Client: The target is a DUF1905 domain-containing protein: MSAVYSFDSELWEWTSKTSWFFLDVPESDADDIEERFGRSAAGFGSVRVEVTIGSSTWQTSIFPSKEKETYVLPVKKAIRTAEQLVAGSVARVELTVIID

The starting design is a 73-residue minibinder: SMTKAENIRYLLRFLRGVDLYVYIVVTALLSAIFDSDDEEEIEEDIEEIRILLSDDEAMAERVIREIRRILRQ

Backbone model:
Amino acid sequence: MSAVYSFDSELWEWTSKTSWFFLDVPESDADDIEERFGRSAAGFGSVRVEVTIGSSTWQTSIFPSKEKETYVLPVKKAIRTAEQLVAGSVARVELTVIID
Amino acid sequence: SMTKAENIRYLLRFLRGVDLYVYIVVTALLSAIFDSDDEEEIEEDIEEIRILLSDDEAMAERVIREIRRILRQ
């Protein structure tokens, strides 16, 4: 039985040699995810998820970040293009934890 | 045969010593690559991986070669 989380989050940019973009999972949802699914975490404590924003649904992972004190959700270019998201955009996220 | 998750886990083993966010982004790009039927999209994602790993050309080359090997199967 999968848990579903819904929240709004502001897209932010991380820049290294290229730029990537992330959404933070709100602290209360992140605490719940960690409590319920932390034991099943994969590499770096990651949790596999299915994400819906607007008309786009895809699978990815969220990762715990000490810097952000929560899980961060990477948002690939194809999704950002399809949903017209840029840094500063607020996205409505539906996130479903996947358990294998 | 290996699942998508197993292929990604295998490939991530080559990323020893990289920054956490590089690891996160490469994980996301690998997921996108193995979910895509669009060759142009795949090549764009592979090129982004090459750029992200460019401080270690041997690592970058090995990861990309293994990605292409998996895609051919």
């Amino acid at each position: 039985m999968s848990a579903v989380y819904s929240f709004d989050s502001e897209l932010w940019e991380w820049t290294s040699k290229t730029s990537w973009f992330f959404l933070d999972v709100p602290e209360s949802d992140a605490d719940d995810i960690e409590e319920r699914f932390g034991r099943s975490a994969a590499g770096f404590g990651s949790v596999r998820v299915e994400v819906t924003i607007g008309s786009s649904t895809w699978q990815t992972s969220i990762f715990p970040s000490k810097e952000k004190e929560t899980y961060v959700l990477p948002v690939k270019k194809a999704i950002r293009t399809a949903e017209q998201l840029v840094a500063g955009s607020v996205a409505r996220v539906e996130l479903t934890v996947i358990i294998d | 045969s290996m699942t998508k998750a197993e292929n990604i886990r295998y490939l991530l083993r080559f990323l020893r010593g990289v920054d956490l966010y590089v690891y996160i982004v490469v994980t996301a790009l690998l997921s996108a690559i193995f979910d895509s039927d669009d060759e142009e999209e795949i090549e764009e994602d592979i090129e982004e991986i090459r750029i992200l790993l460019s401080d270690d050309e041997a690592m970058a080359e090995r990861v990309i070669r293994e990605i292409r090997r998996i895609l051919r199967q």

Where do they meet?

Consultant: The binder's second helix lies across the target's W12, W14, W20, F22, F44, F63 and P74, a largely aromatic surface. Its third helix and the following loop reach target K17, T18 and W20. All structures and outcomes here are computed predictions, not assay results.

Client: Binder A28, in the second helix, touches target W20 and P74. How does affinity change with A28T?

Consultant: Predicted affinity rises, and A28T is kept. Threonine rests against W20 alone, and its larger side chain may fit more snugly beside that ring.

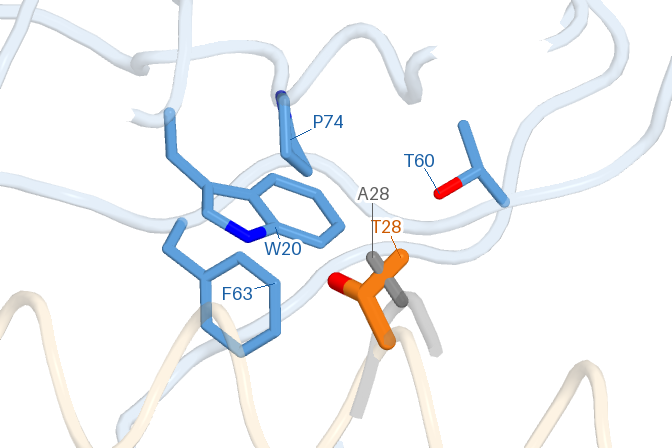
A28T near target W20, T60, F63 and P74, with the old side chain gray, the new one orange and target residues blue. These views use one predicted model apiece and draw its polar contacts as dashes; some don't hold up in repeat predictions, and the text doesn't count them.

Client: On the same helix, T27 touches target F63, while S31 has no stable partner. What is the effect of T27R with S31L?

Consultant: Negative, and strongly so in the predictions. Arginine keeps the F63 contact and hydrogen-bonds to target S61, while leucine finds no lasting contact. This mutant cannot separate their effects.

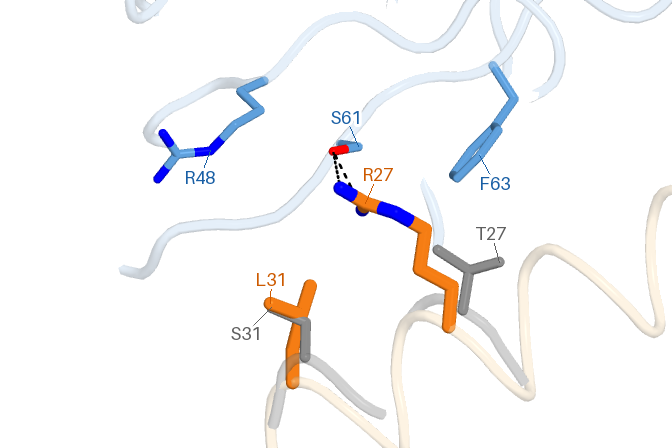
T27R and S31L near target R48, S61 and F63.

Client: Does T27R alone, replacing the threonine against target F63, make a weaker binder?

Consultant: Yes, it is predicted to be weaker, despite touching F63 and hydrogen-bonding to target S46 and S61. Those bonds may not repay the cost of confining a long, charged side chain.

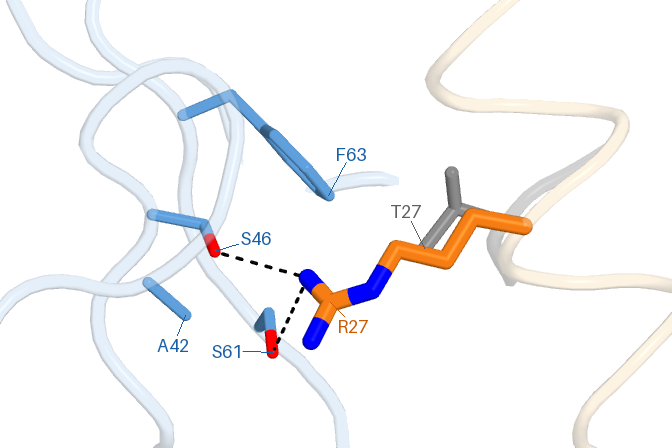
T27R near target A42, S46, S61 and F63.

Client: In the binder's loop, S54 grazes target K17 and D55 forms a salt bridge with it. Does S54E with D55E bind more tightly or more loosely than the best design so far?

Consultant: More loosely, by prediction. E54 touches K17 and E55 keeps the bridge, but binder V22 loses target W14. The longer acids may add flexibility without improving the charge pairing.

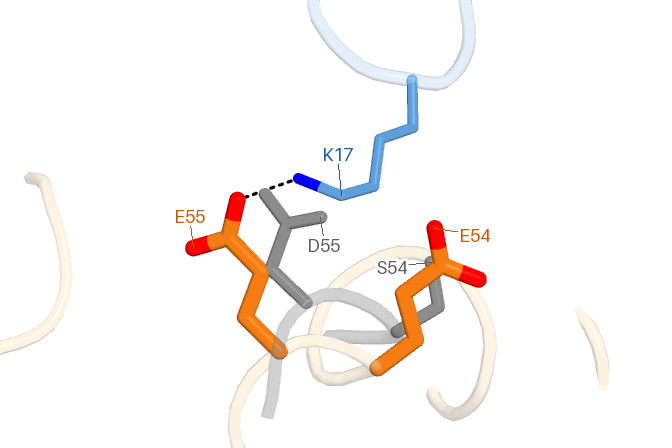
S54E and D55E beside target K17.

Client: In the third helix, E48 lies against target W20 and hydrogen-bonds to it and T18, while binder I51 touches target K17. How does E48L with I51L fare?

Consultant: It is predicted to fare far worse, with no reliable bound arrangement. Leucine cannot make glutamate's side-chain hydrogen bonds, which may matter, although I51L could also contribute.

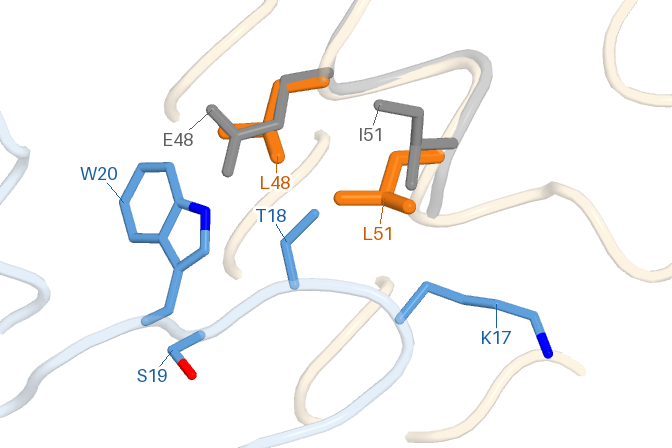
E48L and I51L laid onto the earlier design's pose, near target K17, T18, S19 and W20.

Client: What happens to affinity when E48A alone removes that side chain from target T18 and W20?

Consultant: Predicted affinity falls. Alanine makes no stable contact, suggesting that glutamate's reach and polar tip are useful here.

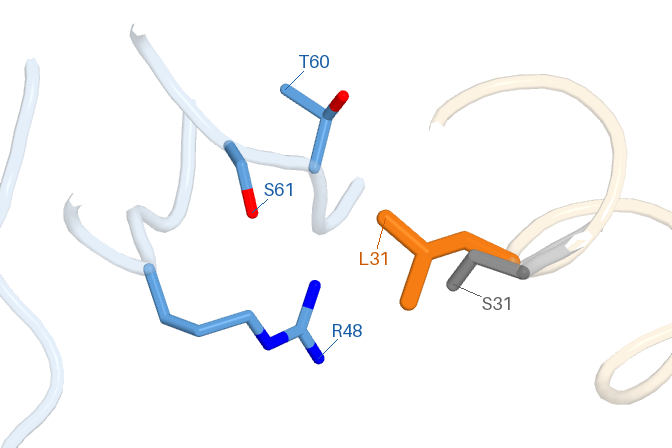
S31L near target R48, T60 and S61.

Client: To keep the mutants in sequence, set E48A aside for a moment. What is the effect of S31L alone, replacing the serine that lacks a stable partner?

Consultant: Neutral, as predicted, so serine stays. Leucine reaches target T60 without evident benefit.

Client: And is E48A a weaker binder when compared with that unchanged best design so far?

Consultant: Yes, the predicted loss is against that same design, which carries only A28T. Glutamate stays.

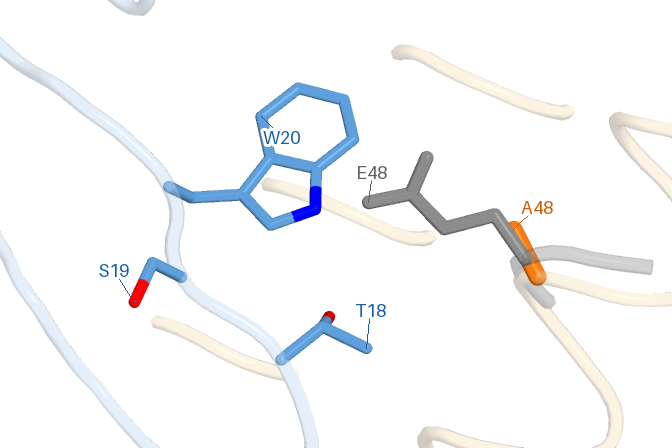
E48A near target T18, S19 and W20.

Client: V25, in the second helix, touches target W14 and W20, and binder I51 touches target K17. Is binding tighter or looser with V25I and I51P?

Consultant: Tighter, by prediction, and both are kept. Isoleucine adds target F22 to the two tryptophans, while proline only grazes K17. Binder Y21 gains a hydrogen bond to target E67, and target K76 gains packing from binder A32 and a salt bridge from D45, though binder E48 loses its bond to target T18. The gain may reflect this wider adjustment, and neither mutation can take sole credit.

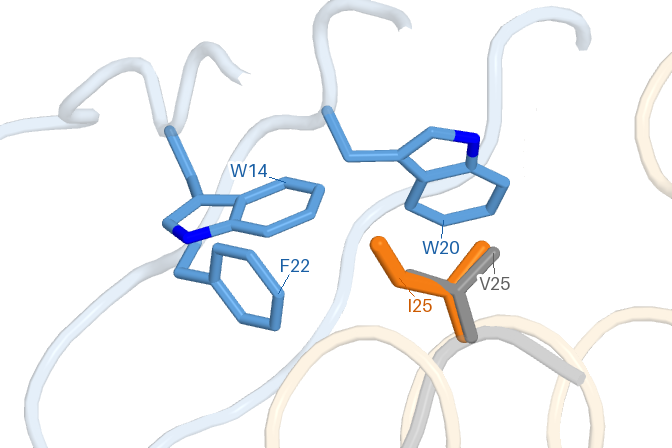
V25I near target W14, W20 and F22.

Client: Binder S31 still has no stable partner, and P51 grazes target K17. How does S31L with P51E fare?

Consultant: It fares worse in the predictions. Leucine meets target R48 and glutamate meets target T18. Binder L12 gains target F44, while binder L52 loses T18. These exchanges do not clearly explain the decline.

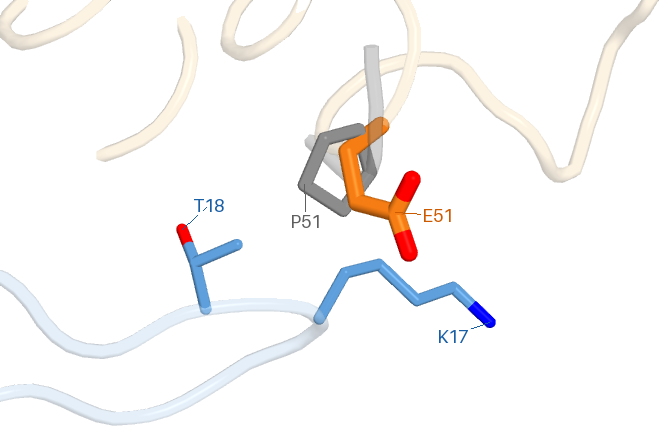
P51E near target K17 and T18.

Client: V22, in the second helix, rests on target W14. How does affinity change with V22W?

Consultant: Predicted affinity falls sharply, and no dependable bound structure emerges. There is probably too little room for another tryptophan against W14.

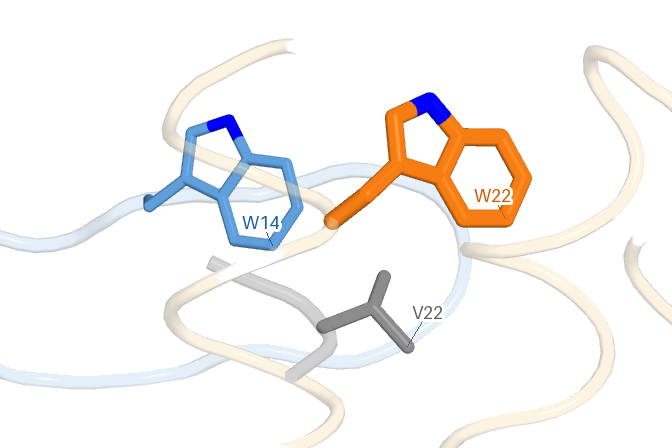
V22W beside target W14.

Client: Binder T27 still touches target F63. What is the effect of T27R now that V25I and I51P are present?

Consultant: Negative again, by prediction. Arginine touches F63 and hydrogen-bonds to target S46, but the compact threonine appears to suit this spot better in both backgrounds.

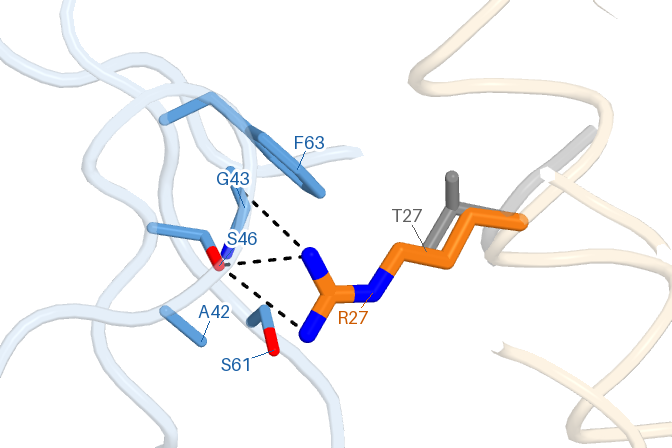
T27R near target A42, G43, S46, S61 and F63.

Client: Binder I25 touches target W14, W20 and F22, and binder D55 lies against target K17 in a salt bridge. Does I25G with D55Q weaken binding?

Consultant: No, predicted binding is stronger, and both are kept. Glycine only brushes W20, and glutamine touches K17 without the bridge. Binder D19 gains target W14, L29 gains target K76, and E48 hydrogen-bonds to the backbone of target K77. In exchange, target W20 loses its T28 contact and E48 hydrogen bond, and target T18 loses L52. Removing bulk may let the helices settle differently, but the two mutations are not separated.

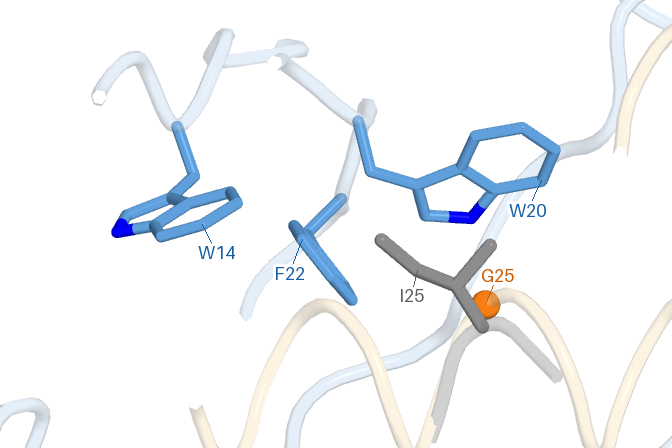
I25G near target W14, W20 and F22.

Client: A32, in the second helix, sits against target K76. Does A32V bind more tightly or more loosely?

Consultant: Much more loosely, as modelled. Valine hardly reaches K76, and binder E48 loses target K77 and a salt bridge with target R80. New contacts from binder L20 to target S65, and from P51 and L52 to target T18, do not compensate. The branched side chain may push this edge of the interface apart.

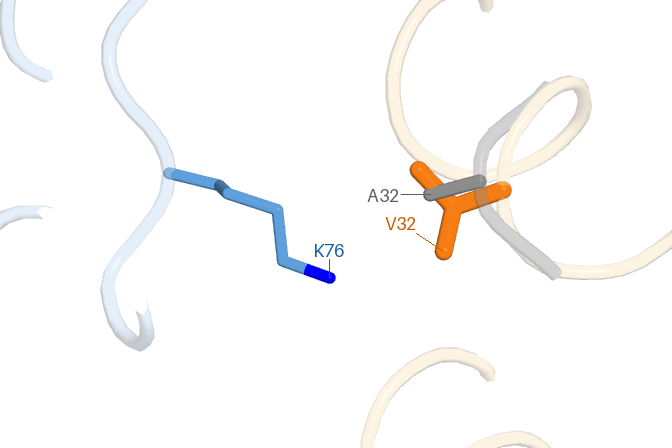
A32V beside target K76.

Client: Binder T28 now touches target P74. Binder E48 touches target W20, K76 and K77, bonds to the K77 backbone and pairs with R80. How does T28S with E48K fare?

Consultant: Far worse in the predictions, with no trustworthy placement on the target. Lysine would bring positive charge to an already positive patch, a plausible cause, though losing threonine's methyl group may also matter.

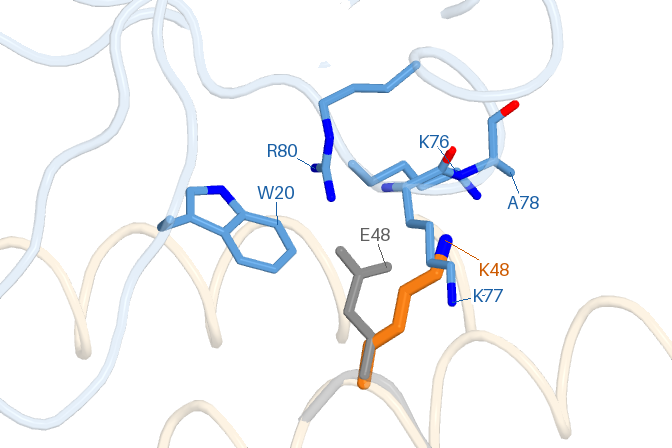
E48K laid onto the earlier design's pose, near target W20, K76, K77, A78 and R80.

Client: In the second helix, G25 brushes target W20, and L29 touches target W20 and K76. What happens to affinity with G25P and L29T?

Consultant: Predicted affinity falls steeply, and the binder shifts. Proline meets W20, which threonine only grazes. Binder D19 and V22 lose target W14, T28 moves from target P74 to W20, and Y23 gains target F63. Proline may strain the helix, and threonine lacks leucine's reach, so either could be responsible.

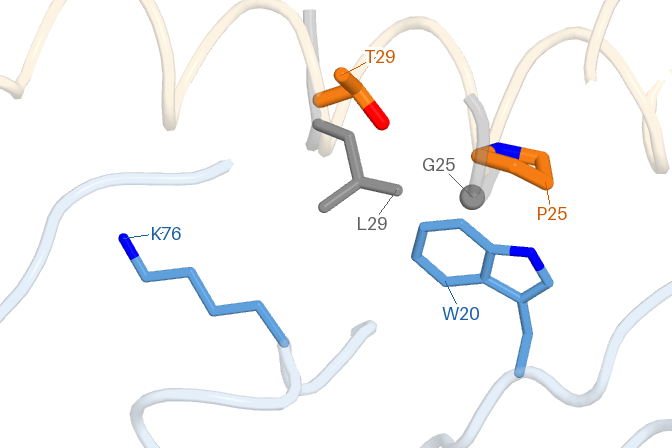
G25P and L29T near target W20 and K76.

Client: Y23, in the second helix, touches target F44, and the backbone of binder P51 hydrogen-bonds to target T18. What is the effect of Y23R with P51E?

Consultant: Neutral, by prediction, so neither is kept. Both contacts survive, although binder A32 loses target K76. Arginine can apparently lie against F44 much as tyrosine does, and a backbone bond need not depend on the side chain.

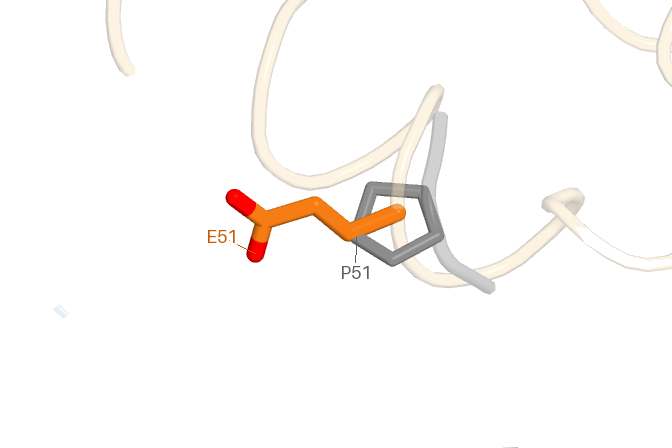
P51E, with no target residue close enough to be drawn.

Client: Binder D19, in a loop, touches target W14. Does D19N weaken binding when combined with Y23R at the target F44 contact?

Consultant: No, predicted binding is about unchanged, and the best design so far stays. Both contacts remain, and binder L12 also reaches F44. Asparagine resembles aspartate in shape, so the W14 contact may not need a charge.

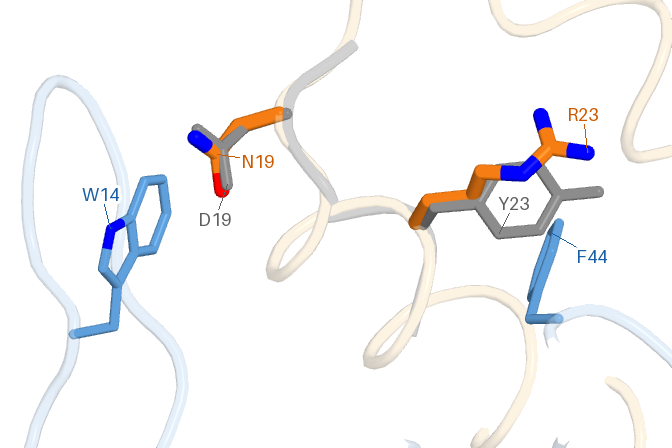
D19N and Y23R near target W14 and F44.

Client: Binder G25 brushes target W20, and Q55 touches target K17. G25V with Q55D restores the starting residues there. Is binding tighter or looser?

Consultant: Far looser, by prediction. Valine rests on W20 and the K17 salt bridge returns, but binder D19 loses target W14, and binder L29 and A32 lose target K76. The local gains seem to cost a better overall fit.

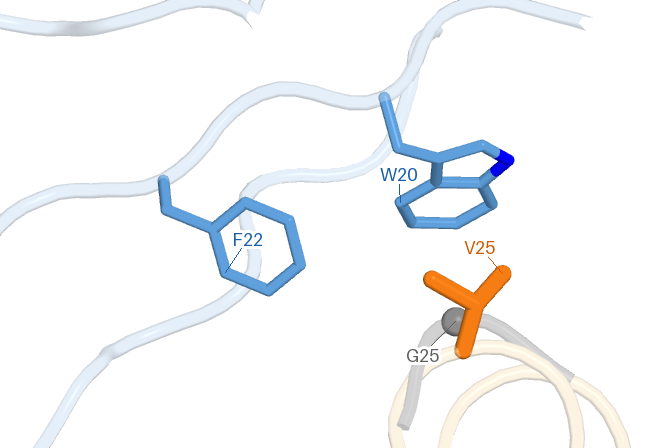
G25V near target W20 and F22.

Client: Which design is best overall?

Consultant: The one carrying V25G, A28T, I51P and D55Q. It is predicted to bind far better than the start, with a confidently modelled interface. Its sequence is: SMTKAENIRYLLRFLRGVDLYVYIGVTTLLSAIFDSDDEEEIEEDIEEIRPLLSQDEAMAERVIREIRRILRQ

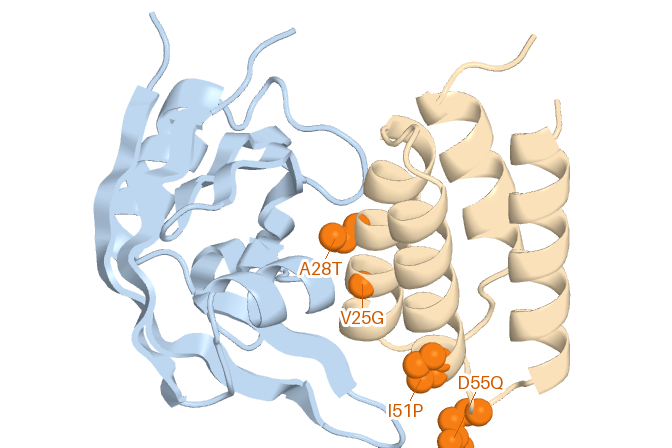
The whole final complex, with the target pale blue, the binder pale orange and side chains that differ from the start as orange spheres.

Client: What does this target want from a binder?

Consultant: The predictions favor a helix fitted closely to its aromatic surface. Binder Y21 lies against target W12, W14 and F22 and hydrogen-bonds to S65 and E67, while binder I24 covers target F22, F63 and P74, though neither position is varied. Around them, compact residues are favored: V22 on target W14, T27 on target F63, T28 on target P74 and A32 on target K76. Binder leucines 29 and 52 cover target W20, and glycine 25 with glutamine 55 is favored as a pair.

The predictions also favor acids facing the target's positive patch, with binder E41 and D45 pairing with K76, and binder E48 reaching K77 and R80. Binder positions 19 and 23 appear more tolerant.

They disfavor tryptophan at binder position 22, arginine at 27, valine at 32, losing glutamate at 48, and proline at 25 combined with threonine at 29. An added hydrogen bond or salt bridge is not enough to raise predicted affinity if the surrounding fit suffers.